# Nanobody design against a hemolysin-type calcium-binding protein

## The starting design and how it sits

The target is a hemolysin-type calcium-binding protein from Pseudomonadota; the sequence used may be only one domain of it.

Target sequence: MGGNVDRITDFGVADDVILLDSRIFEGLVGEGVLSFGAFHKSSTGTAQDASDRIIYDTDGGTLSYDADGAGQTDAIRFARLDPGLRLTAEDFYIV

The binder is a nanobody of 121 residues. Residues in both chains are numbered sequentially, not by an antibody scheme.

Starting design: QVQLVESGGGLVQAGGSLRLSCAASGRTISTYNMGWFRQAPGKEREFVAVVSSDGRRTDYAHSVKGRFTISRDNAKNTVYLQMNSLKPEDTAVYYCAVAEGFSYFLLAIYWGQGTQVTVSS

Structure prediction before any mutation:
């Protein structure tokens, strides 16, 4: 994570789902749809509180993972989507 | 453009077995991971199983481990889900999808229309 990231074009917010392996994303808790408190989006791509784990930068299109949400560890980019998508936590599933 | 068509669903007694098939057309699936998901009325769609493109690696939701087996036949462009020891809580519409592999995640896309599985007590 963090370097060159995969580019996903044409992500379908209504139907497509990103499956996140909890063994890789060790800060994600549980199995199932990502909790609302674990997902954050903003135009700057930064976490806002300690519960944030998956951050979407609406201007740049990047997805980042923040392992602790406390702001001490920088979020690490793992994918880039189109900017301006209406993503929600429901587009992510922890496996 | 890939089209996925699920089949093999039906009504079965608890403790019984069913085998679902997912026939792909328009594109070979031999280079893609493939998955099964399900959705019960009033619930969110949930992950069931995934199989790697060569068939050698599989993963399952905890609720189905030991009871369900995903497999594939790349020559027939088809994915299977063998469901044993079925329970009423397995009642759902079952969907097949491509689970495209990336460096750190899978992307589930190209969903089929689904096949109904109903498990009666």
């Amino acid at each position: 994570m963090g370097g060159n990231v995969d580019r996903i074009t044409d992500f379908g917010v209504a139907d497509d789902v990103i499956l996140l392996d909890s063994r890789i994303f060790e800060g994600l808790v549980g199995e199932g749809v990502l909790s609302f408190g674990a997902f954050h989006k903003s135009s700057t791509g930064t976490a806002q509180d300690a519960s944030d784990r998956i951050i979407y930068d609406t201007d740049g299109g990047t997805l980042s993972y923040d392992a602790d949400g406390a702001g001490q560890t920088d979020a690490i980019r793992f994918a880039r989507l189109d900017p301006g998508l209406r993503l929600t936590a429901e587009d992510f599933y922890i496996v | 453009q890939v089209q996925l068509v699920e089949s093999g669903g039906g009504l079965v007694q608890a403790g019984g077995s069913l085998r679902l098939s997912c026939a792909a057309s328009g594109r070979t699936i031999s280079t893609y991971n493939m998955g099964w998901f399900r959705q019960a009325p009033g619930k969110e769609r949930e992950f069931v199983a995934v199989v790697s493109s060569d068939g050698r690696r599989t993963d399952y939701a905890h609720s189905v481990k030991g009871r369900f087996t995903i497999s594939r036949d790349n020559a027939k462009n088809t994915v299977y889900l063998q469901m044993n020891s079925l329970k009423p809580e397995d009642t759902a519409v079952y969907y097949c999808a491509v689970a495209e592999g990336f460096s750190y995640f899978l992307l589930a896309i190209y969903w089929g229309q689904g096949t109904q599985v109903t498990v009666s007590s």

The structures and rankings described here were all computed; nothing was measured at the bench.

Most of the starting interface came from CDR3, the long loop that lay across the target. Near its middle, binder F105 sat in a greasy patch formed by target I8, I18, F78 and A79. On one side of it, F102 rested on target D6 and I8, S103 hydrogen-bonded to D6 through both backbone and side chain, and the Y104 side chain hydrogen-bonded to the backbone of M1 while covering M1 and F25. On the other side, L106 and A108 paired backbone to backbone with target L19 and V17, L106 also covered L19, L107 met F11, and I109 lay against D16.

The binder's framework helped too. F37 touched target L19, F47 met Y93 and V95, and W111 sat by D15 and V17. E44 rested on V33 but was close to another acid, target E90.

## L106Y

The first candidate carried one mutation, L106Y, in the middle of CDR3. It ranked lower than the starting design, which stayed the current lead. Both the leucine and the tyrosine covered target L19, and the backbone pairing with L19 survived, so the contacts do not account for the drop. One possible reason is that a larger, partly polar ring suits this leucine neighbor less well than a purely aliphatic side chain.

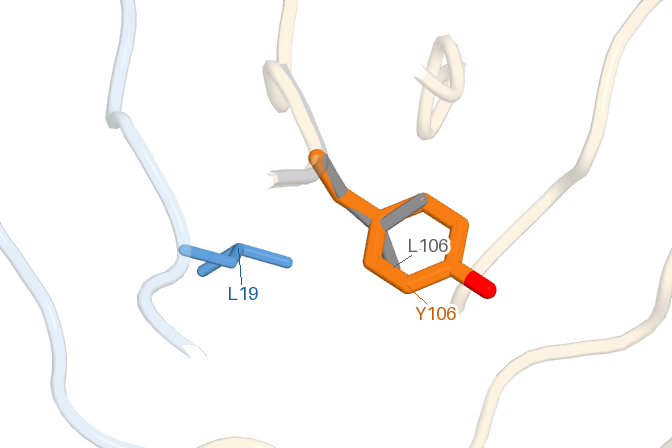
L106Y in close-up, with the old side chain in gray, the new one in orange and target residue L19 in blue. Throughout, dashed lines are the polar contacts of just the one model drawn; the description keeps to bonds found in a majority of the models.

## Y104H

Next came Y104H, at the CDR3 position facing the target's first residue. Predicted affinity decreased, and the mutation was dropped. Tyrosine had hydrogen-bonded to the backbone of target M1; histidine still covered M1 and F25 but lost that bond. Elsewhere, binder R45 gained a salt bridge with D15 and W111 a hydrogen bond to D16, while F47 lost its backbone bond to Y93. The missing bond at M1 probably contributed to the lower rank.

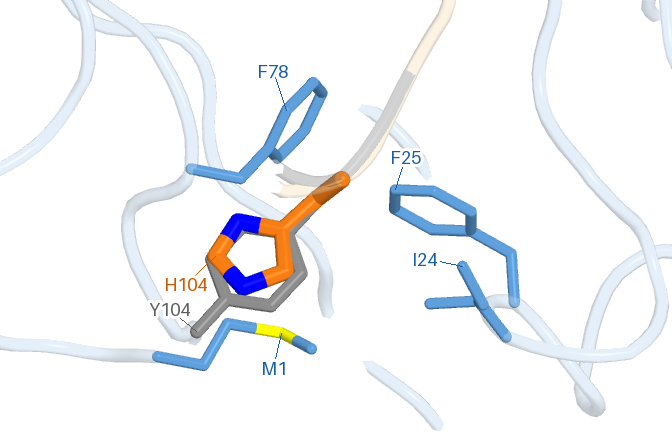
Y104H in close-up, with target residues M1, I24, F25 and F78.

## A99I and F102Y

This candidate paired A99I with F102Y, both in the first half of CDR3. It ranked higher, and both mutations were carried forward in the new current lead. A99 had made no steady contact, whereas I99 reached target L19. Y102 kept the neighbors F102 had, D6 and I8. Y104 no longer touched F25. The added greasy contact at L19 may have helped, but the two mutations were never tested apart, so neither can claim the gain.

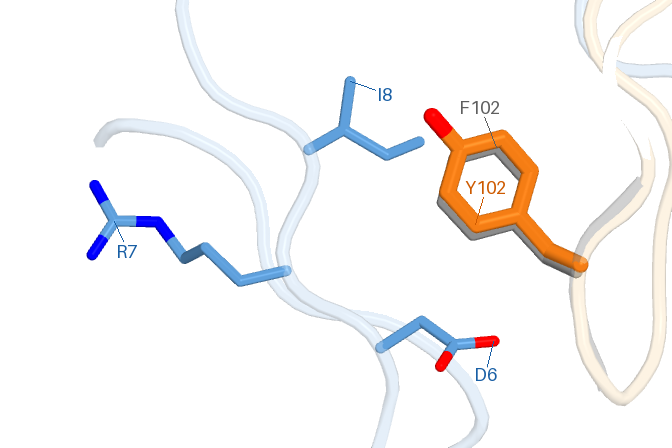
F102Y in close-up, with target residues D6, R7 and I8.

## Y104F and F105D

Here Y104F was combined with F105D, at the center of the loop. Predicted affinity decreased sharply, and the current lead was kept. Before the change, Y104 bonded to the backbone of M1 and F105 filled the patch of I8, I18, F78 and A79. The model gave no reliable placement for either new side chain, so their contacts cannot be read. A charged aspartate in a greasy patch is a likely source of trouble, though the pair leaves the blame shared.

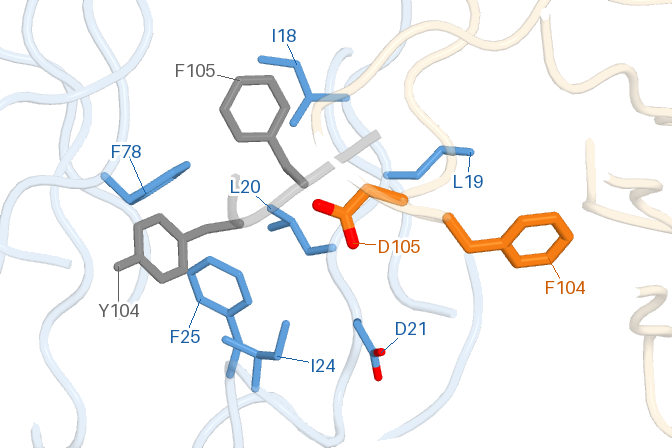
Y104F and F105D laid onto the earlier design's pose, with target residues I18, L19, L20, D21, I24, F25 and F78.

## I109K

A single mutation followed, I109K, near the end of CDR3. The candidate ranked higher and became the current lead, with K109 carried forward. I109 had only lain against target D16. K109 kept that contact and formed salt bridges with both D10 and D16. Placing a positive charge between two acids is the probable reason, and since nothing else was changed, the predicted gain belongs to this mutation.

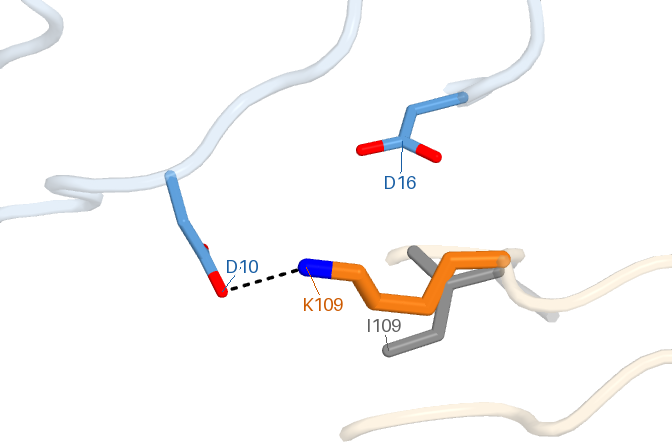
I109K in close-up, with target residues D10 and D16.

## F105G and Y110L

F105G was tried together with Y110L, a change at the far end of CDR3. The result was a large decrease in predicted affinity, and neither mutation was kept. F105 had filled the patch around I8, I18, F78 and A79, while Y110 only brushed D10. Neither replacement could be placed with confidence. Glycine has no side chain to fill a greasy patch, which may explain much of the fall, although Y110L was not tested separately.

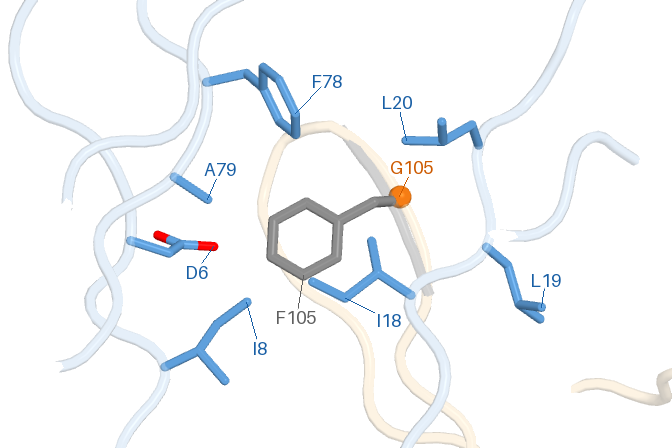
F105G in close-up, with target residues D6, I8, I18, L19, L20, F78 and A79.

## F105L and Y110W

The same two positions were changed again, now to F105L and Y110W. This candidate ranked level with the current lead, which was retained. L105 still met I8, I18 and F78 but not A79, and W110 grazed D16 where Y110 had grazed D10. Binder Y104 gained contact with F78. Against that, K109 lost its salt bridge and contact with D16, L107 left I8, and E100 came near the like-charged D10. Leucine is probably greasy and large enough to occupy most of the patch.

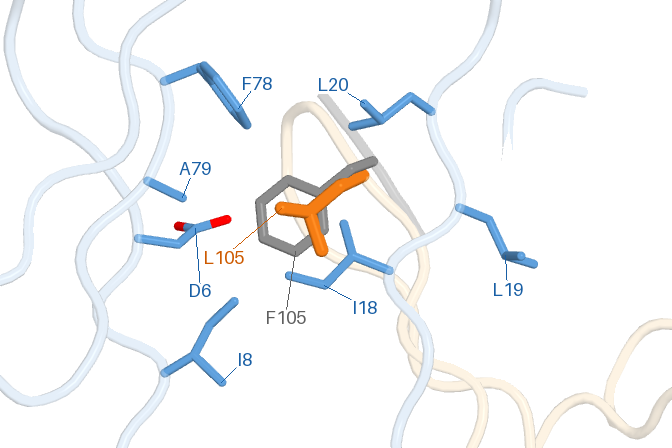
F105L in close-up, with target residues D6, I8, I18, L19, L20, F78 and A79.

## S103E, L106R and L107F

Three CDR3 mutations came together: S103E, L106R and L107F. Predicted affinity decreased, so none was kept. E103 held on to the backbone bond with target D6 but lost the side-chain one. R106 preserved both the pairing and the contact with L19. F107 spread from I8 and F11 to D10 and D16 as well, while K109 lost its hold on D16 and R45 bonded to the backbone of D15. Setting a glutamate beside acidic D6 was probably unfavorable, but the shares of the three cannot be separated.

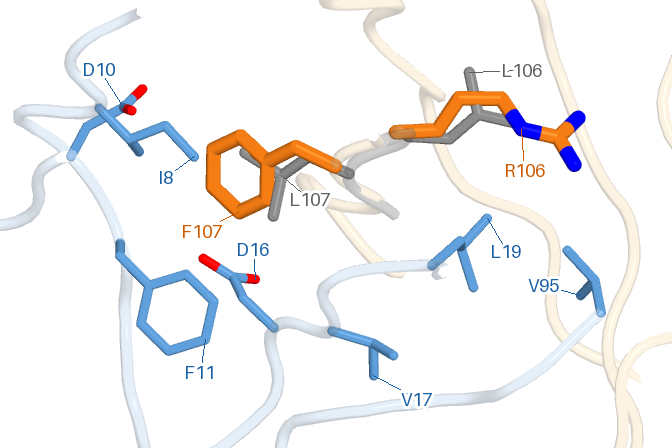
L106R and L107F in close-up, with target residues I8, D10, F11, D16, V17, L19 and V95.

## I99L

I99L swapped one aliphatic side chain for another of the same size. The predicted ranking was essentially unchanged, and I99 stayed in the current lead. By now I99 only grazed target L19, and L99 covered it more fully. K109 gained a hydrogen bond to the backbone of D10, while L107 lost contact with I8. The similar size and greasiness of the two side chains fit the even result.

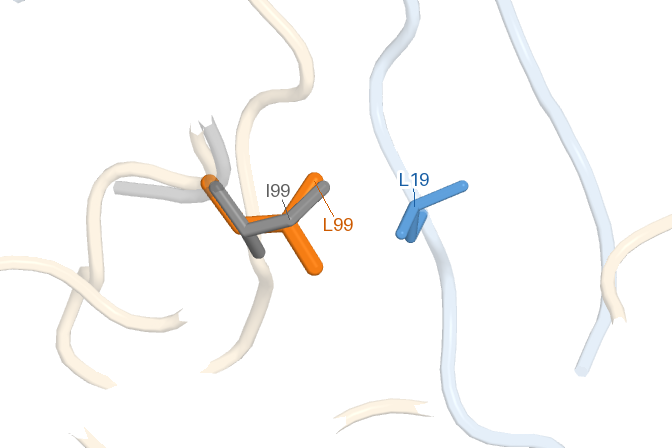
I99L in close-up, with target residue L19.

## S103I, Y104S and L106T

This candidate combined S103I, Y104S and L106T. It ranked far lower, and the current lead stood. I103 lay against D6 and kept the backbone bond but not the side-chain one. S104 lost the bond to the backbone of M1 and made only light contact with M1, D6, I24, F25 and F78. T106 retained the pairing and contact with L19, and L107 gained I18. Two lost side-chain hydrogen bonds may underlie the drop, though the mutations were not isolated.

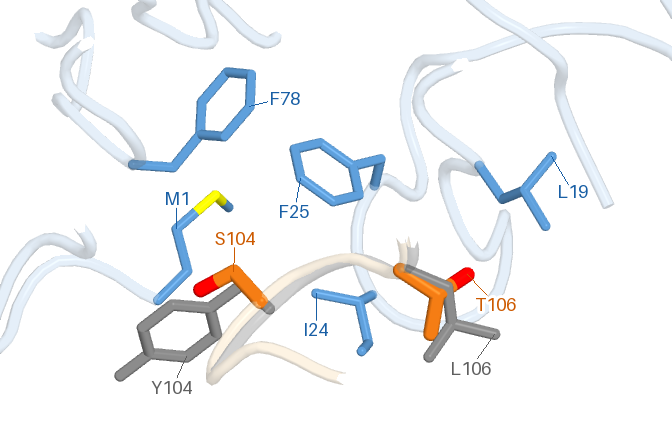
Y104S and L106T in close-up, with target residues M1, L19, I24, F25 and F78.

## A108M

A108M enlarged a small side chain beside target V17. Predicted affinity decreased, and A108 was kept. The backbone pairing with V17 persisted, and M108 added its own contact there, as did R45. K109 also gained a bond to the backbone of D10. However, W111 lost its contact with V17, so the extra bulk may have taken the tryptophan's place.

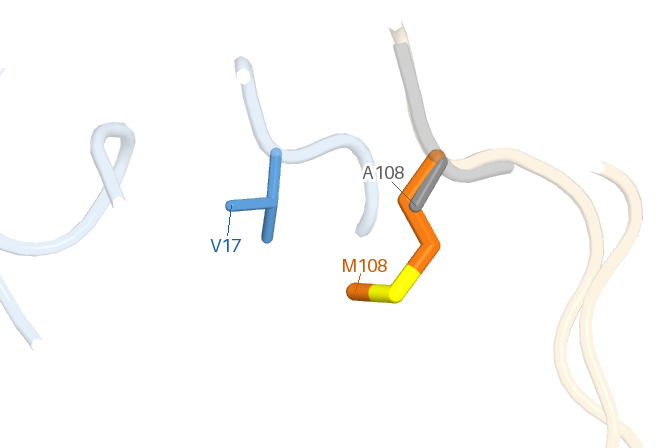
A108M in close-up, with target residue V17.

## F105Y

F105Y added a single hydroxyl to the ring in the greasy patch. The candidate ranked lower, leaving the current lead in place. Y105 touched the same four target residues as F105: I8, I18, F78 and A79. The contacts therefore show no cause, but a polar group in such greasy surroundings is a plausible one.

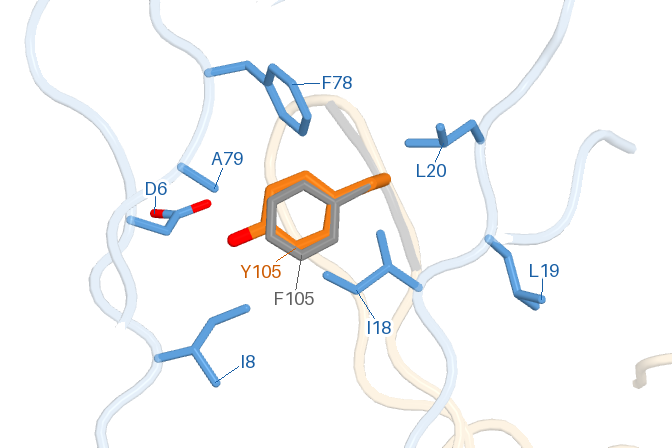
F105Y in close-up, with target residues D6, I8, I18, L19, L20, F78 and A79.

## I99V and Y110F

I99V was paired with Y110F. There was no real change in predicted affinity, and neither mutation was adopted. V99 grazed L19 just as I99 had, and F110 lost the faint contact Y110 made with D10. Both side chains had so little contact to begin with that small changes there probably mattered little.

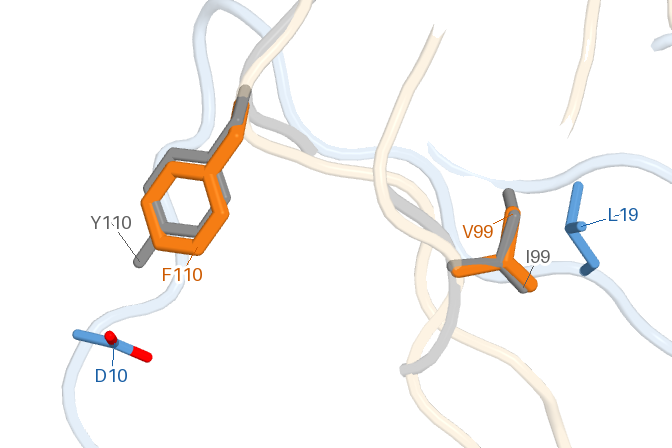
I99V and Y110F in close-up, with target residues D10 and L19.

## Y102W and Y104I

Two tyrosines were replaced at once, by Y102W and Y104I. The candidate ranked far lower, and both tyrosines stayed. W102 kept D6 and I8 as neighbors. I104 covered M1, I24, F25 and F78, more of the target than Y104 had, but lost the bond to the backbone of M1, and S103 lost its side-chain bond to D6. Greasy contact may not have made up for the lost hydrogen bonds; which mutation did more harm is unknown.

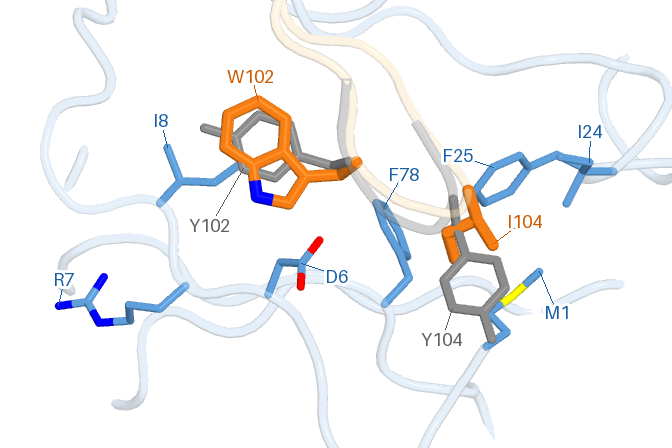
Y102W and Y104I in close-up, with target residues M1, D6, R7, I8, I24, F25 and F78.

## S103H, L107Y and A108K

S103H, L107Y and A108K were introduced together. Predicted affinity decreased by a large margin, and all three were dropped. The original residues had bonded to D6, covered I8 and F11, and paired with V17, respectively. None of the new side chains had a trustworthy position, so the contacts offer no explanation. All three are larger than what they replaced, and crowding is one possibility.

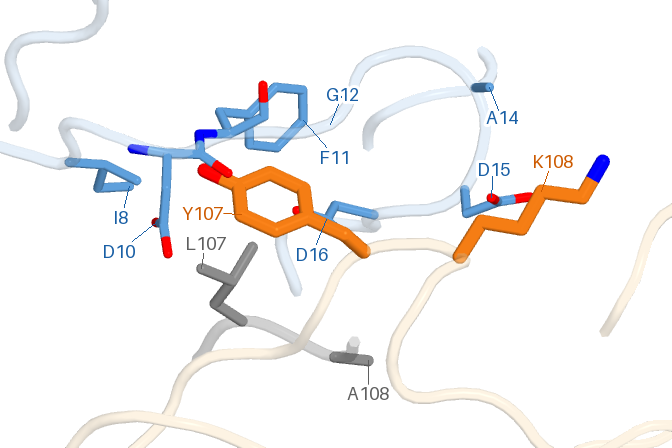
L107Y and A108K laid onto the earlier design's pose, with target residues I8, D10, F11, G12, A14, D15 and D16.

## M34A, G101K and Y104H

Y104H returned, this time with M34A in CDR1 and G101K in CDR3. The candidate ranked higher, and all three mutations entered the new current lead. Positions 34 and 101 had no steady target contact before or after. H104 still covered M1 and now hydrogen-bonded to the backbone of N4, a bond absent when Y104H was tried alone. D59 gained a salt bridge with R23, L107 reached I18, and K109 bonded to the backbone of D10. The new bond at N4 may have helped, but the gain belongs to the trio.

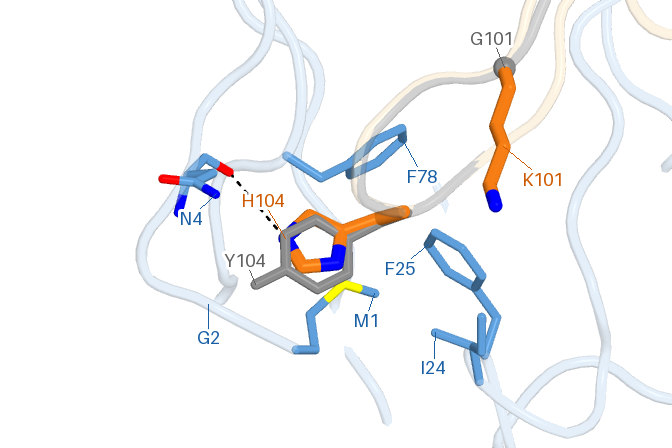
G101K and Y104H in close-up, with target residues M1, G2, N4, I24, F25 and F78.

## E100S, Y102F and K109I

The last candidate combined E100S, Y102F and K109I. It ranked lower, and none of the three was kept. Position 100 had no steady contact either way, and F102 kept D6 and I8. H104 gained contact with G2 and a bond to its backbone. I109, however, only skimmed D16, where K109 had bridged D10 and D16. Losing that positive charge is the likeliest reason, although the mutations came as a set.

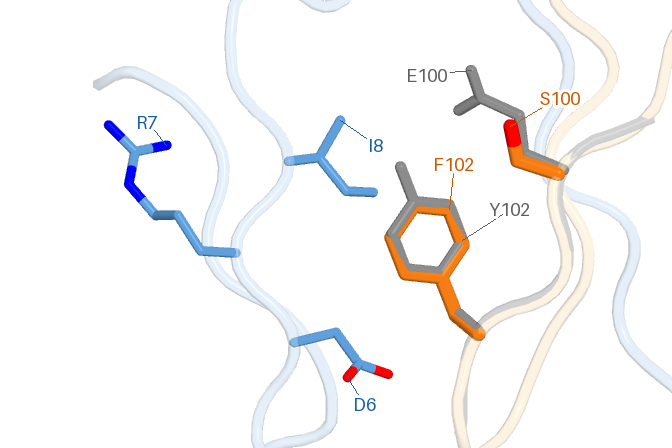
E100S and Y102F in close-up, with target residues D6, R7 and I8.

## The final design

The overall best was the lead set by M34A, G101K and Y104H, which also carried A99I, F102Y and I109K. It ranked far higher than the starting design in predicted affinity. Whether it binds in reality is unknown.

Final design: QVQLVESGGGLVQAGGSLRLSCAASGRTISTYNAGWFRQAPGKEREFVAVVSSDGRRTDYAHSVKGRFTISRDNAKNTVYLQMNSLKPEDTAVYYCAVIEKYSHFLLAKYWGQGTQVTVSS

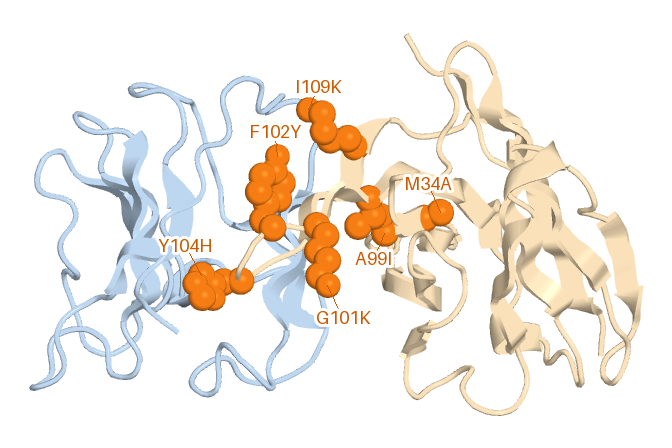
The whole final complex, with the target in pale blue, the binder in pale orange and the side chains that differ from the start as orange spheres.

## What this target wants from a binder

The predictions favor a CDR3 that lies along the target with a greasy center and a positive charge near its end. At binder position 105, the patch of I8, I18, F78 and A79 calls for a greasy side chain: phenylalanine served best, leucine held level alongside Y110W, tyrosine ranked lower, and the sets with glycine or aspartate fell far. Position 109 favors lysine, facing D10 and D16; isoleucine there ranked lower both times the two were compared.

Positions 106 and 108 pair with the target through their backbones. Leucine is favored at 106 and small alanine at 108, since every replacement tried ranked lower, alone or in a set. Serine at 103, bonded to D6, and leucine at 107 also outranked the sets that changed them, with less certainty about each.

Position 104 seems to need a side chain that can hydrogen-bond to the target's backbone near M1 and N4. Tyrosine did so, and histidine did so only in its later set; the sets with phenylalanine, serine or isoleucine fell far. An aromatic residue beside D6 and I8 suits position 102, though tyrosine's edge over phenylalanine was never isolated. Position 99 accepts isoleucine, leucine or valine about equally.

What the predictions advise against is polarity or charge in the greasy patch, extra bulk at 108, and the loss of the lysine at 109.